# Mutating an antibody Fv against NEDD8

NEDD8 is a small ubiquitin-like protein that cells attach to other proteins, most famously the cullins. The binder here is an antibody Fv, a paired heavy and light variable domain. All structures and outcomes below are computed by a structure prediction model; no assay has tested any of them.

Target sequence, NEDD8: MLIKVKTLTGKEIEIDIEPTDKVDRIKERVEEKEGIPPQQQRLIFSGKQMNDDKTAADYKVQGGSVLHLVLALRGGDSILTPCV

Starting sequence, heavy and light chains: VH: EVQLLESGPGLVKPSQTLSLTCTVSGGSIIDDDDVWSWIRQHPGKGLEWIGYITYSGRANYNPSLKSRVAMSVDTSKNQFSLTLSSVTAADTAVYYCARMGRFLFFADIWGQGTLVTVSS VL: DIQMTQSPSSLSASVGDRVTIACRASQSIFAYLNWYQQKPGKAPKLLIYAADSLESGVPSRFSGSGSGTDFTLTISSVRPEDFATYFCQQFFTDSLTFGQGTKVDIK

Folding the sequences together gives this model.
Amino acid sequence: MLIKVKTLTGKEIEIDIEPTDKVDRIKERVEEKEGIPPQQQRLIFSGKQMNDDKTAADYKVQGGSVLHLVLALRGGDSILTPCV
Amino acid sequence: EVQLLESGPGLVKPSQTLSLTCTVSGGSIIDDDDVWSWIRQHPGKGLEWIGYITYSGRANYNPSLKSRVAMSVDTSKNQFSLTLSSVTAADTAVYYCARMGRFLFFADIWGQGTLVTVSS
Amino acid sequence: DIQMTQSPSSLSASVGDRVTIACRASQSIFAYLNWYQQKPGKAPKLLIYAADSLESGVPSRFSGSGSGTDFTLTISSVRPEDFATYFCQQFFTDSLTFGQGTKVDIK
């Protein structure tokens, strides 16, 4: 199924995933397209951060769903500095 | 289900310090995905963000209030608190505590709000 | 600080009307914008996050659009329960700011 991954800067990509794909696999698909290591990726769906060990189906992701990508640019999460 | 409740005095005299506490129930304040926030609303007007704090005690404040505001967290009581010093009538407002997601900074859970009046 | 300016300050609408509310940022905030609804005597409620994503449990008649400096909240067919004040909020900077609000009255 095709889903969209969207940044808060307006960049959109489409990726093809299966409902059984884990979130860490989805991050690998994003890396293939954008060159961003999965460790630097935070995927948000329905307002919640997606856990790597869960599947797309666990979050009820469907064809045409939009995931938000937020980047952790320093490898650690700075709560006082929003990622760009 | 997580709930937030503000507590503290509803009347404060000018030049004194306003102190409020937010009690979190139905969940833990110790949460890496959230920041704990204070937001106020002046009578008949819009919303003003005061600040947020992590459960570990790292805070960020509205620059216009930074010199007068302090926030703290007490994880053993599942509470976070606000102090605002040297209050004037301009600080009269309904004060809300809220849970915010740390990545998208939206407040998805709000307390009911408490009116604080600054008057002689 | 990024100033958020909403227009109009208030409006009246009949049930079934399409209502649009504008929010303008003083500089580009890309899509770093959230929308809230506040009914009289109640705390605000999140409607839309990241400019155009609908919060769980919010009716599909609500939608958000825009990026950069100009944003719109739309109610496609207003209902009596939509009588409220609506706020936009930016999170592009560490200094979170809200618009001044738009009051929607239902005739």

Numbering is sequential along each chain. The starting design is modelled on a face of NEDD8 where strand residues Lys6, Arg42, Ile44 and His68 sit beside loop residues Leu8, Thr9, Gly47, Gln49, Asp77 and Ile79. It is a greasy patch with charges around it. Each step mutates the parent sequence, meaning the best design so far.

## Step 1: heavy-chain F106L and light-chain F30L

With F106L in CDR-H3 and F30L in CDR-L1, predicted binding is weaker, and the parent sequence stays. In the parent, heavy-chain Phe106 covers target Gly47 and light-chain Phe30 lies against target Thr9. The model finds no reliable placement for the variant, so its new contacts cannot be read. Losing the broad aromatic face over Gly47 may contribute.

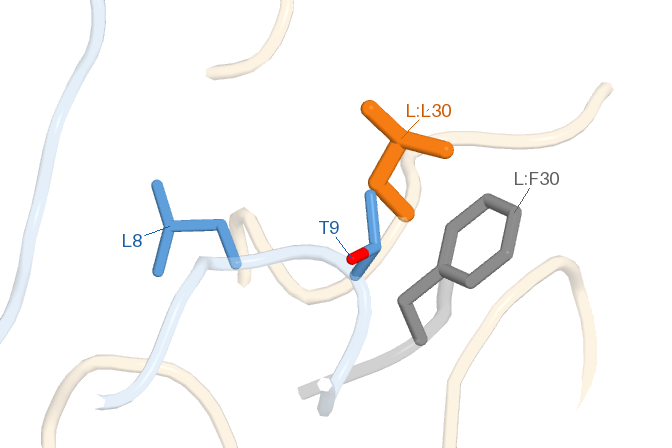
Close-up of light-chain F30L near target Leu8 and Thr9, with the old side chain gray, the new one orange and the target blue. Throughout, dashed lines are the polar contacts of just the one model drawn; a bond that most other predictions lack is treated as absent in the text.

## Step 2: heavy-chain R58N, R102Y and F103I

R58N in CDR-H2, joined by R102Y and F103I in CDR-H3, comes out behind in the prediction; the parent sequence is kept. Arg58 has no steady target contact. Arg102 forms a salt bridge with target Asp77 and touches Ile79, despite sitting near the like-charged Arg42. Phe103 covers Arg42, Ile44 and Gln49. The variant's pose is unreliable, but tyrosine cannot replace arginine's charge beside Asp77, a plausible cost.

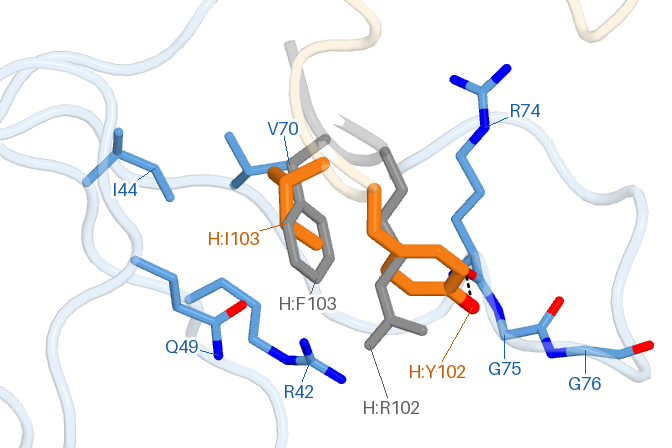
Close-up of heavy-chain F103I and R102Y near target Arg42, Ile44, Gln49 and Val70.

## Step 3: heavy-chain R58Y and N60I, light-chain Y32L

The mutations R58Y and N60I in CDR-H2 and Y32L in CDR-L1 give a variant expected to be a weaker binder, so the parent sequence is unchanged. Neither heavy-chain residue has a steady contact beforehand. Light-chain Tyr32 rests on target Leu8, and its side chain hydrogen-bonds to the backbone of Cys83. With no trustworthy pose for the variant, the contacts do not explain the result.

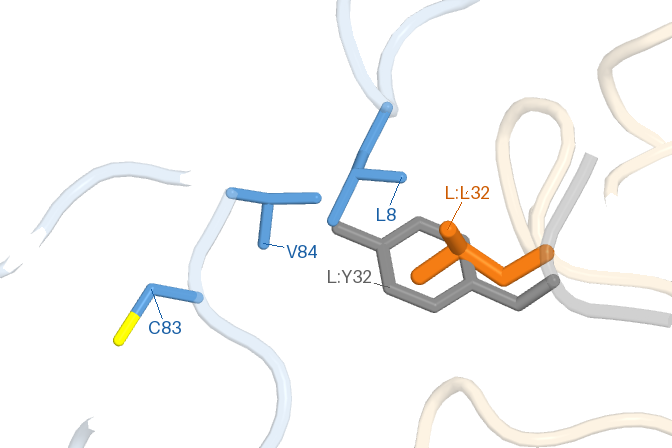
Close-up of light-chain Y32L near target Leu8, Cys83 and Val84.

## Step 4: heavy-chain F103W and light-chain Y32P

F103W in CDR-H3 with Y32P in CDR-L1 leaves the modelled interaction about as strong as before, and the parent sequence is retained. Trp103 still covers target Arg42, Ile44 and Gln49, much as one large aromatic might stand in for another. Pro32 keeps Leu8 but loses the hydrogen bond to Cys83. The pose also shifts: light-chain Ala50 gains a backbone hydrogen bond to Lys6, while heavy-chain Phe106 leaves Gly47 and light-chain Ala31 loses its backbone pairing with Leu8.

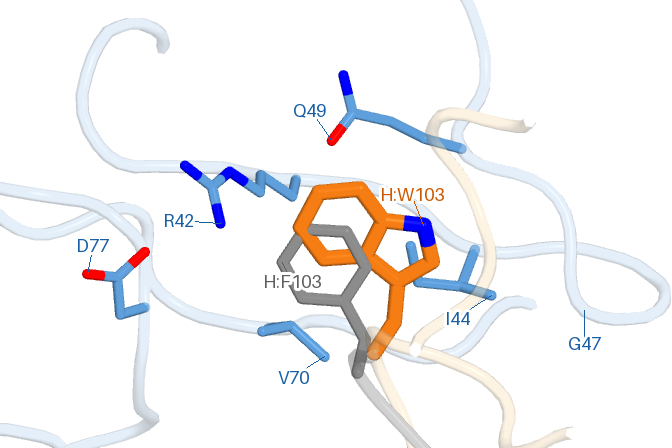
Close-up of heavy-chain F103W near target Arg42, Ile44, Gly47 and Gln49.

## Step 5: heavy-chain R102I and L104I, light-chain A50G

R102I and L104I in CDR-H3, together with A50G in CDR-L2, make predicted binding weaker, and the parent sequence holds. Before the change, Arg102 pairs with target Asp77, Leu104 sits on Leu8 and Ile44, and light-chain Ala50 touches His68. The new pose is too uncertain to read. Isoleucine at 102 has no charge to offer Asp77, which is one likely penalty among the three changes.

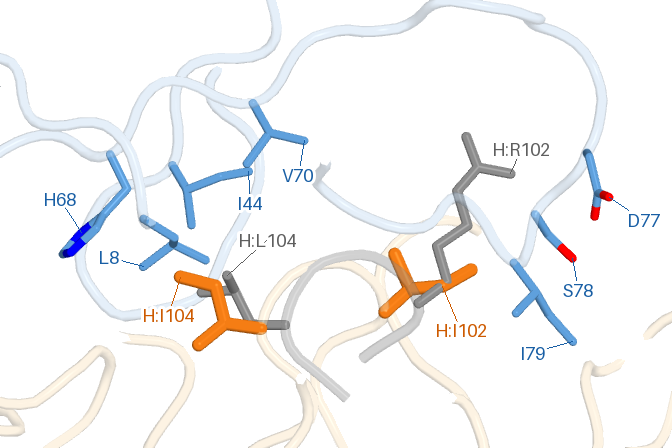
Close-up of heavy-chain R102I and L104I near target Leu8, Ile44, Asp77 and Ile79.

## Step 6: heavy-chain V35L and light-chain Y32N

Combining V35L in CDR-H1 with Y32N in CDR-L1 yields a weaker modelled interaction; the parent sequence remains. Val35 has no steady contact to lose, whereas light-chain Tyr32 covers target Leu8 and bonds to the Cys83 backbone. No dependable pose emerges. Asparagine is smaller and polar, so it probably covers Leu8 less well.

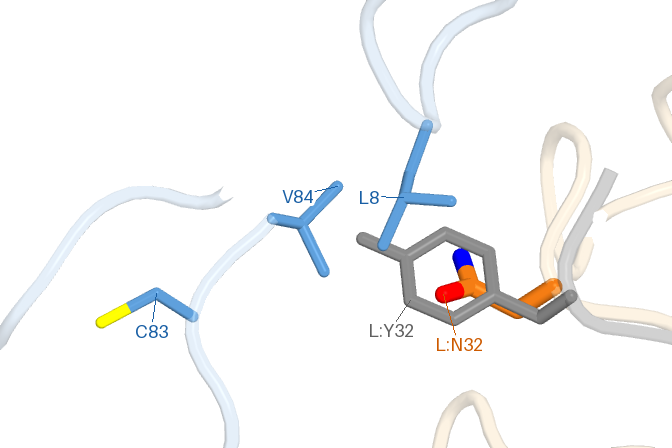
Close-up of light-chain Y32N near target Leu8, Cys83 and Val84.

## Step 7: heavy-chain F103W and light-chain A50S

F103W in CDR-H3, now paired with A50S in CDR-L2, is predicted to bind about as well as the parent sequence, which is not replaced. Trp103 again keeps Phe103's contacts with target Arg42, Ile44 and Gln49. Light-chain Ser50 trades Ala50's contact with His68 for a backbone hydrogen bond to Lys6, and heavy-chain Phe105 now reaches Leu80. These gains and losses may simply offset one another.

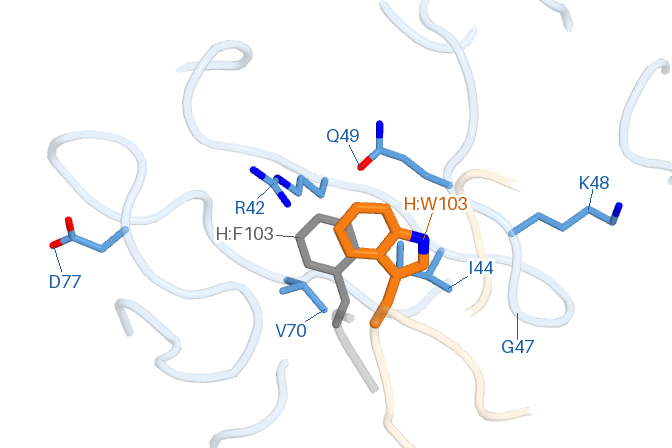
Close-up of heavy-chain F103W near target Arg42, Ile44, Gly47 and Gln49.

## Step 8: heavy-chain L104D and light-chain A31V

L104D in CDR-H3 plus A31V in CDR-L1 falls far behind in the prediction, leaving the parent sequence in place. Leu104 normally sits on target Leu8 and Ile44, and light-chain Ala31 touches Leu8 while pairing with it backbone to backbone. The variant has no reliable pose. A charged aspartate facing those greasy residues is a likely culprit, though A31V is not tested alone.

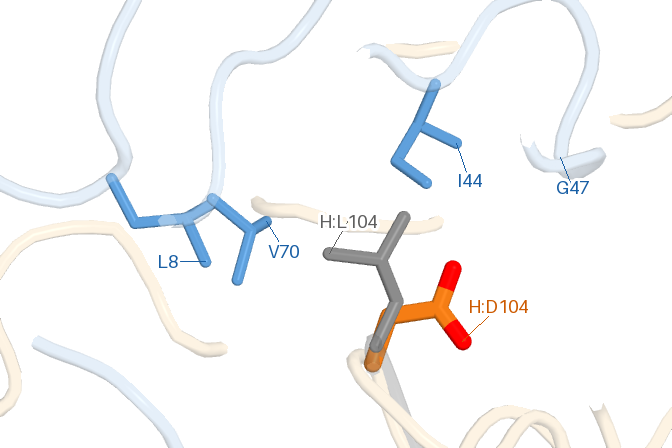
Close-up of heavy-chain L104D, laid onto the earlier design's pose, near target Leu8, Ile44, Gly47 and Val70.

## Step 9: heavy-chain Y52L, light-chain D52N and F91Y

Y52L in CDR-H2, D52N in CDR-L2 and F91Y in CDR-L3 together are expected to give a weaker binder, and the parent sequence carries on. Heavy-chain Tyr52 only grazes target Ile79. Light-chain Asp52 forms a salt bridge with Lys6, and Phe91 lies on Leu8. The variant's placement is uncertain, but asparagine lacks the negative charge that pairs with Lys6, a probable loss.

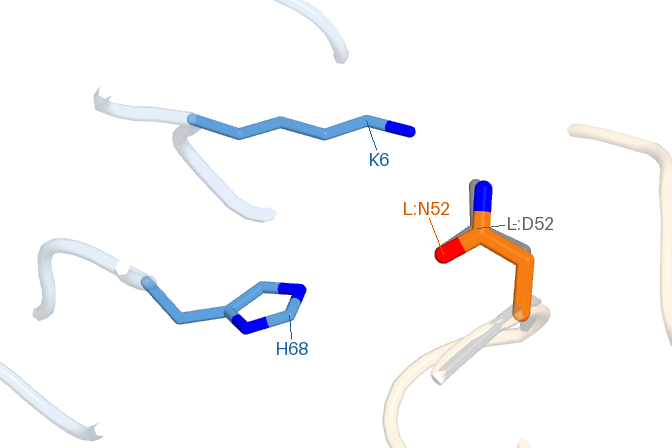
Close-up of light-chain D52N, laid onto the earlier design's pose, near target Lys6 and His68.

## Step 10: light-chain F30Q and Y32R

With F30Q and Y32R, both in CDR-L1, the modelled interaction gets stronger, and this variant becomes the parent sequence. Gln30 keeps Phe30's contact with target Thr9. Arg32 stays on Leu8 and adds Pro82, while Tyr32's hydrogen bond to the Cys83 backbone disappears. Arginine's length may help it span both residues, but the two mutations are not separated.

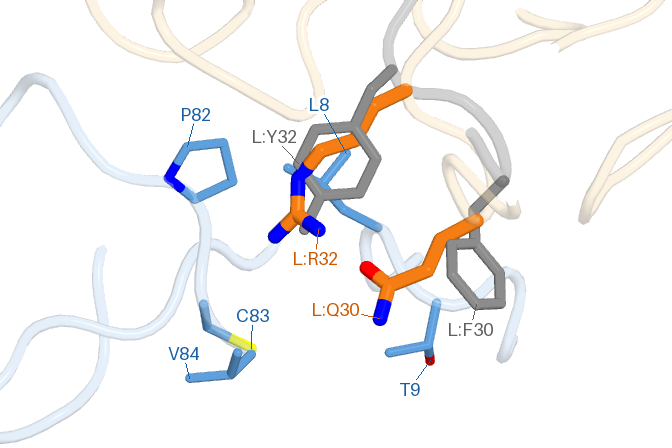
Close-up of light-chain Y32R and F30Q near target Leu8, Thr9, Pro82 and Cys83.

## Step 11: heavy-chain L104M and F105V, light-chain A31L

L104M and F105V in CDR-H3, with A31L in CDR-L1, come out ahead in the prediction and are carried forward. Met104 holds Leu104's contacts with target Leu8, Ile44 and His68. Val105 sits on Leu80, which Phe105 only grazed. Light-chain Leu31 keeps its backbone pairing with Leu8 and now also touches Lys6 and Gly10, plausibly because it is larger than alanine. Elsewhere, heavy-chain Arg58 gains Ile79, while light-chain Tyr49 and Ser53 lose contacts with His68.

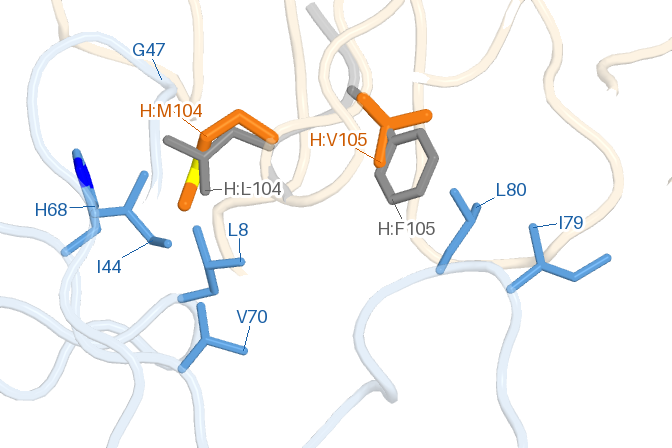
Close-up of heavy-chain L104M and F105V near target Leu8, Ile44, His68 and Leu80.

## Step 12: heavy-chain G101L and light-chain S53A

G101L in CDR-H3 and S53A in CDR-L2 produce stronger predicted binding, and the result is the new parent sequence. Gly101 has no steady contact; Leu101 lies on target Ile44 and Gln49, so added greasy surface is a reasonable explanation. Light-chain residue 53 merely grazes His68 before and after. Heavy-chain Asp33 gains a salt bridge with Arg42, while Asp34 loses one with Lys48 and Phe103 comes off Ile44.

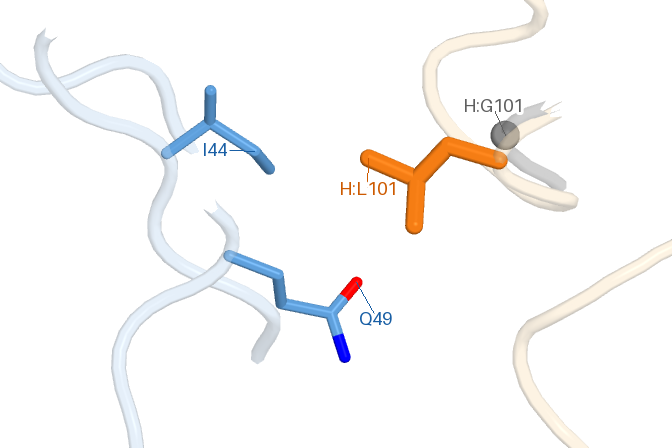
Close-up of heavy-chain G101L near target Ile44 and Gln49, with the old binder laid onto the new pose.

## Step 13: heavy-chain D34Y and F103L, light-chain F92R

D34Y in CDR-H1, F103L in CDR-H3 and F92R in CDR-L3 make a variant expected to bind more strongly, and all three enter the parent sequence. Neither heavy-chain residue 34 nor light-chain residue 92 has a steady contact before or after. Phe103, which touches target Val70 and Ala72 in this parent, becomes Leu103 against Arg42, Ile44, Val70 and Pro82. That wider nonpolar contact may outweigh the loss of Asp33's salt bridge with Arg42.

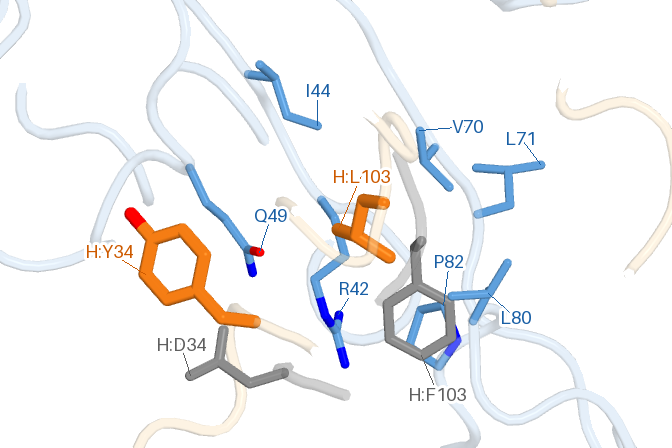
Close-up of heavy-chain F103L and D34Y near target Arg42, Ile44, Val70 and Pro82.

## Step 14: light-chain D52Q and A53H

D52Q and A53H, neighbors in CDR-L2, leave predicted binding far weaker, and the parent sequence stands. Asp52 holds its salt bridge with target Lys6, while Ala53 only skims His68. No reliable pose is found for the pair. Glutamine is uncharged and cannot keep that salt bridge, the likeliest loss visible here, though A53H may share the blame.

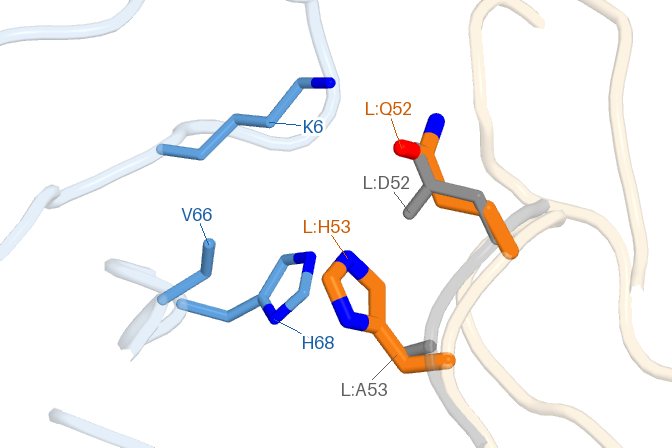
Close-up of light-chain A53H and D52Q near target Lys6, Val66 and His68.

## Step 15: heavy-chain V105M and light-chain Q30S

V105M in CDR-H3 and Q30S in CDR-L1 come out behind in the prediction, so the parent sequence is unaltered. Met105 only skims target Leu80, where Val105 sat firmly. Light-chain Ser30 has just marginal contact with Leu8 and Thr9, perhaps because it is shorter than glutamine. Tyr49 gains a contact with Ile44, evidently without compensating in the model.

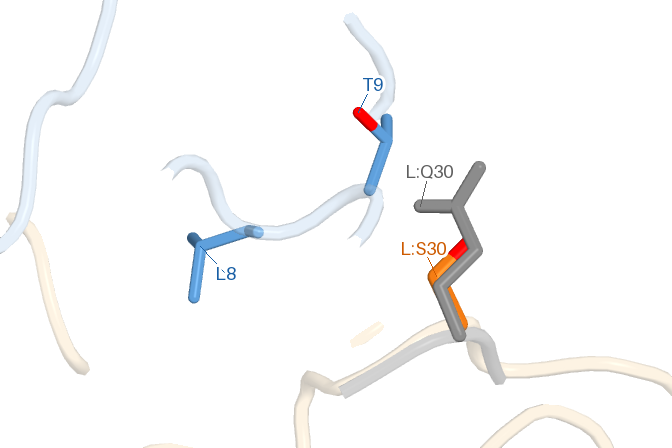
Close-up of light-chain Q30S near target Leu8 and Thr9.

## Step 16: heavy-chain L103K, light-chain Y49L and D94Y

L103K in CDR-H3, Y49L in the light-chain framework and D94Y in CDR-L3 give a far weaker modelled interaction, and the parent sequence is kept. Leu103 touches target Arg42, Ile44, Val70 and Pro82. Light-chain Tyr49 hydrogen-bonds to the backbone of Ser46 and Gly47, and Asp94 hydrogen-bonds to Ser78. The variant's pose is unreliable. Lysine brings positive charge toward Arg42 and a nonpolar surface, a probable mismatch, but the other two losses could matter as well.

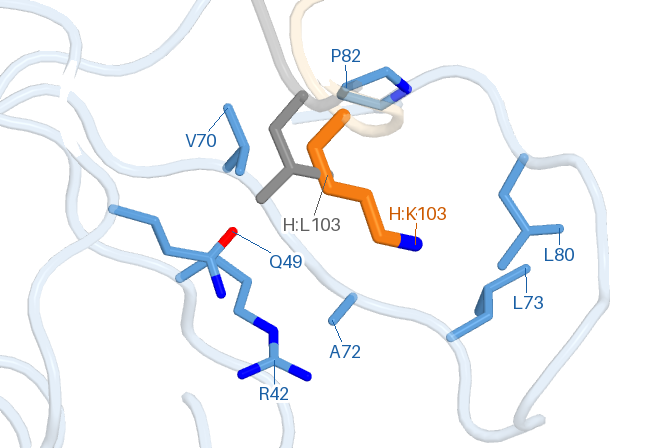
Close-up of heavy-chain L103K near target Arg42, Gln49, Val70 and Pro82.

## The final design

The overall best is the parent sequence formed by D34Y, F103L and F92R on top of the earlier accepted mutations. It is predicted to bind far more strongly than the starting design, with a confidently modelled interface.

Final sequence, heavy and light chains: VH: EVQLLESGPGLVKPSQTLSLTCTVSGGSIIDDDYVWSWIRQHPGKGLEWIGYITYSGRANYNPSLKSRVAMSVDTSKNQFSLTLSSVTAADTAVYYCARMLRLMVFADIWGQGTLVTVSS VL: DIQMTQSPSSLSASVGDRVTIACRASQSIQLRLNWYQQKPGKAPKLLIYAADALESGVPSRFSGSGSGTDFTLTISSVRPEDFATYFCQQFRTDSLTFGQGTKVDIK

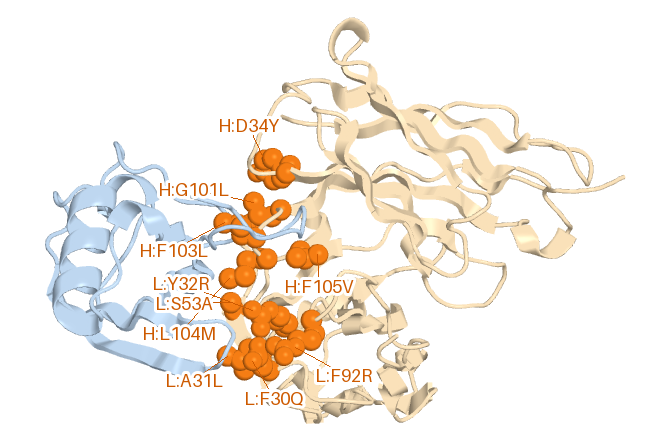
The whole final complex, with the target pale blue, the binder pale orange and the side chains that differ from the start shown as orange spheres.

## What this target wants from a binder

The predictions favor a nonpolar CDR-H3 over the patch around Leu8, Ile44, His68 and Val70. Heavy-chain position 104 does well with leucine or methionine; the isoleucine and aspartate variants fare worse, though always alongside other mutations. At 103, phenylalanine and tryptophan are about equal early on, and leucine belongs to the best design, while the sets with isoleucine or lysine lose. Leu101 adds cover on Ile44, and Val105 meets Leu80.

Charge belongs at the rim. Light-chain Asp52 should stay acidic to pair with Lys6, since both neutral replacements sit in weaker variants. Heavy-chain Arg102 also looks worth keeping: sets that replace it lose, although its contact in the final model is with Ile79 and Leu80 rather than a salt bridge with Asp77.

In CDR-L1, the predictions favor glutamine at 30 beside Thr9, leucine at 31 over Leu8, and long arginine at 32. Light-chain Tyr49 and Asp94 are best left alone, with the caution that they are tested only together and with L103K. Above all, avoid placing charge in the greasy center or removing it where it faces an opposite charge.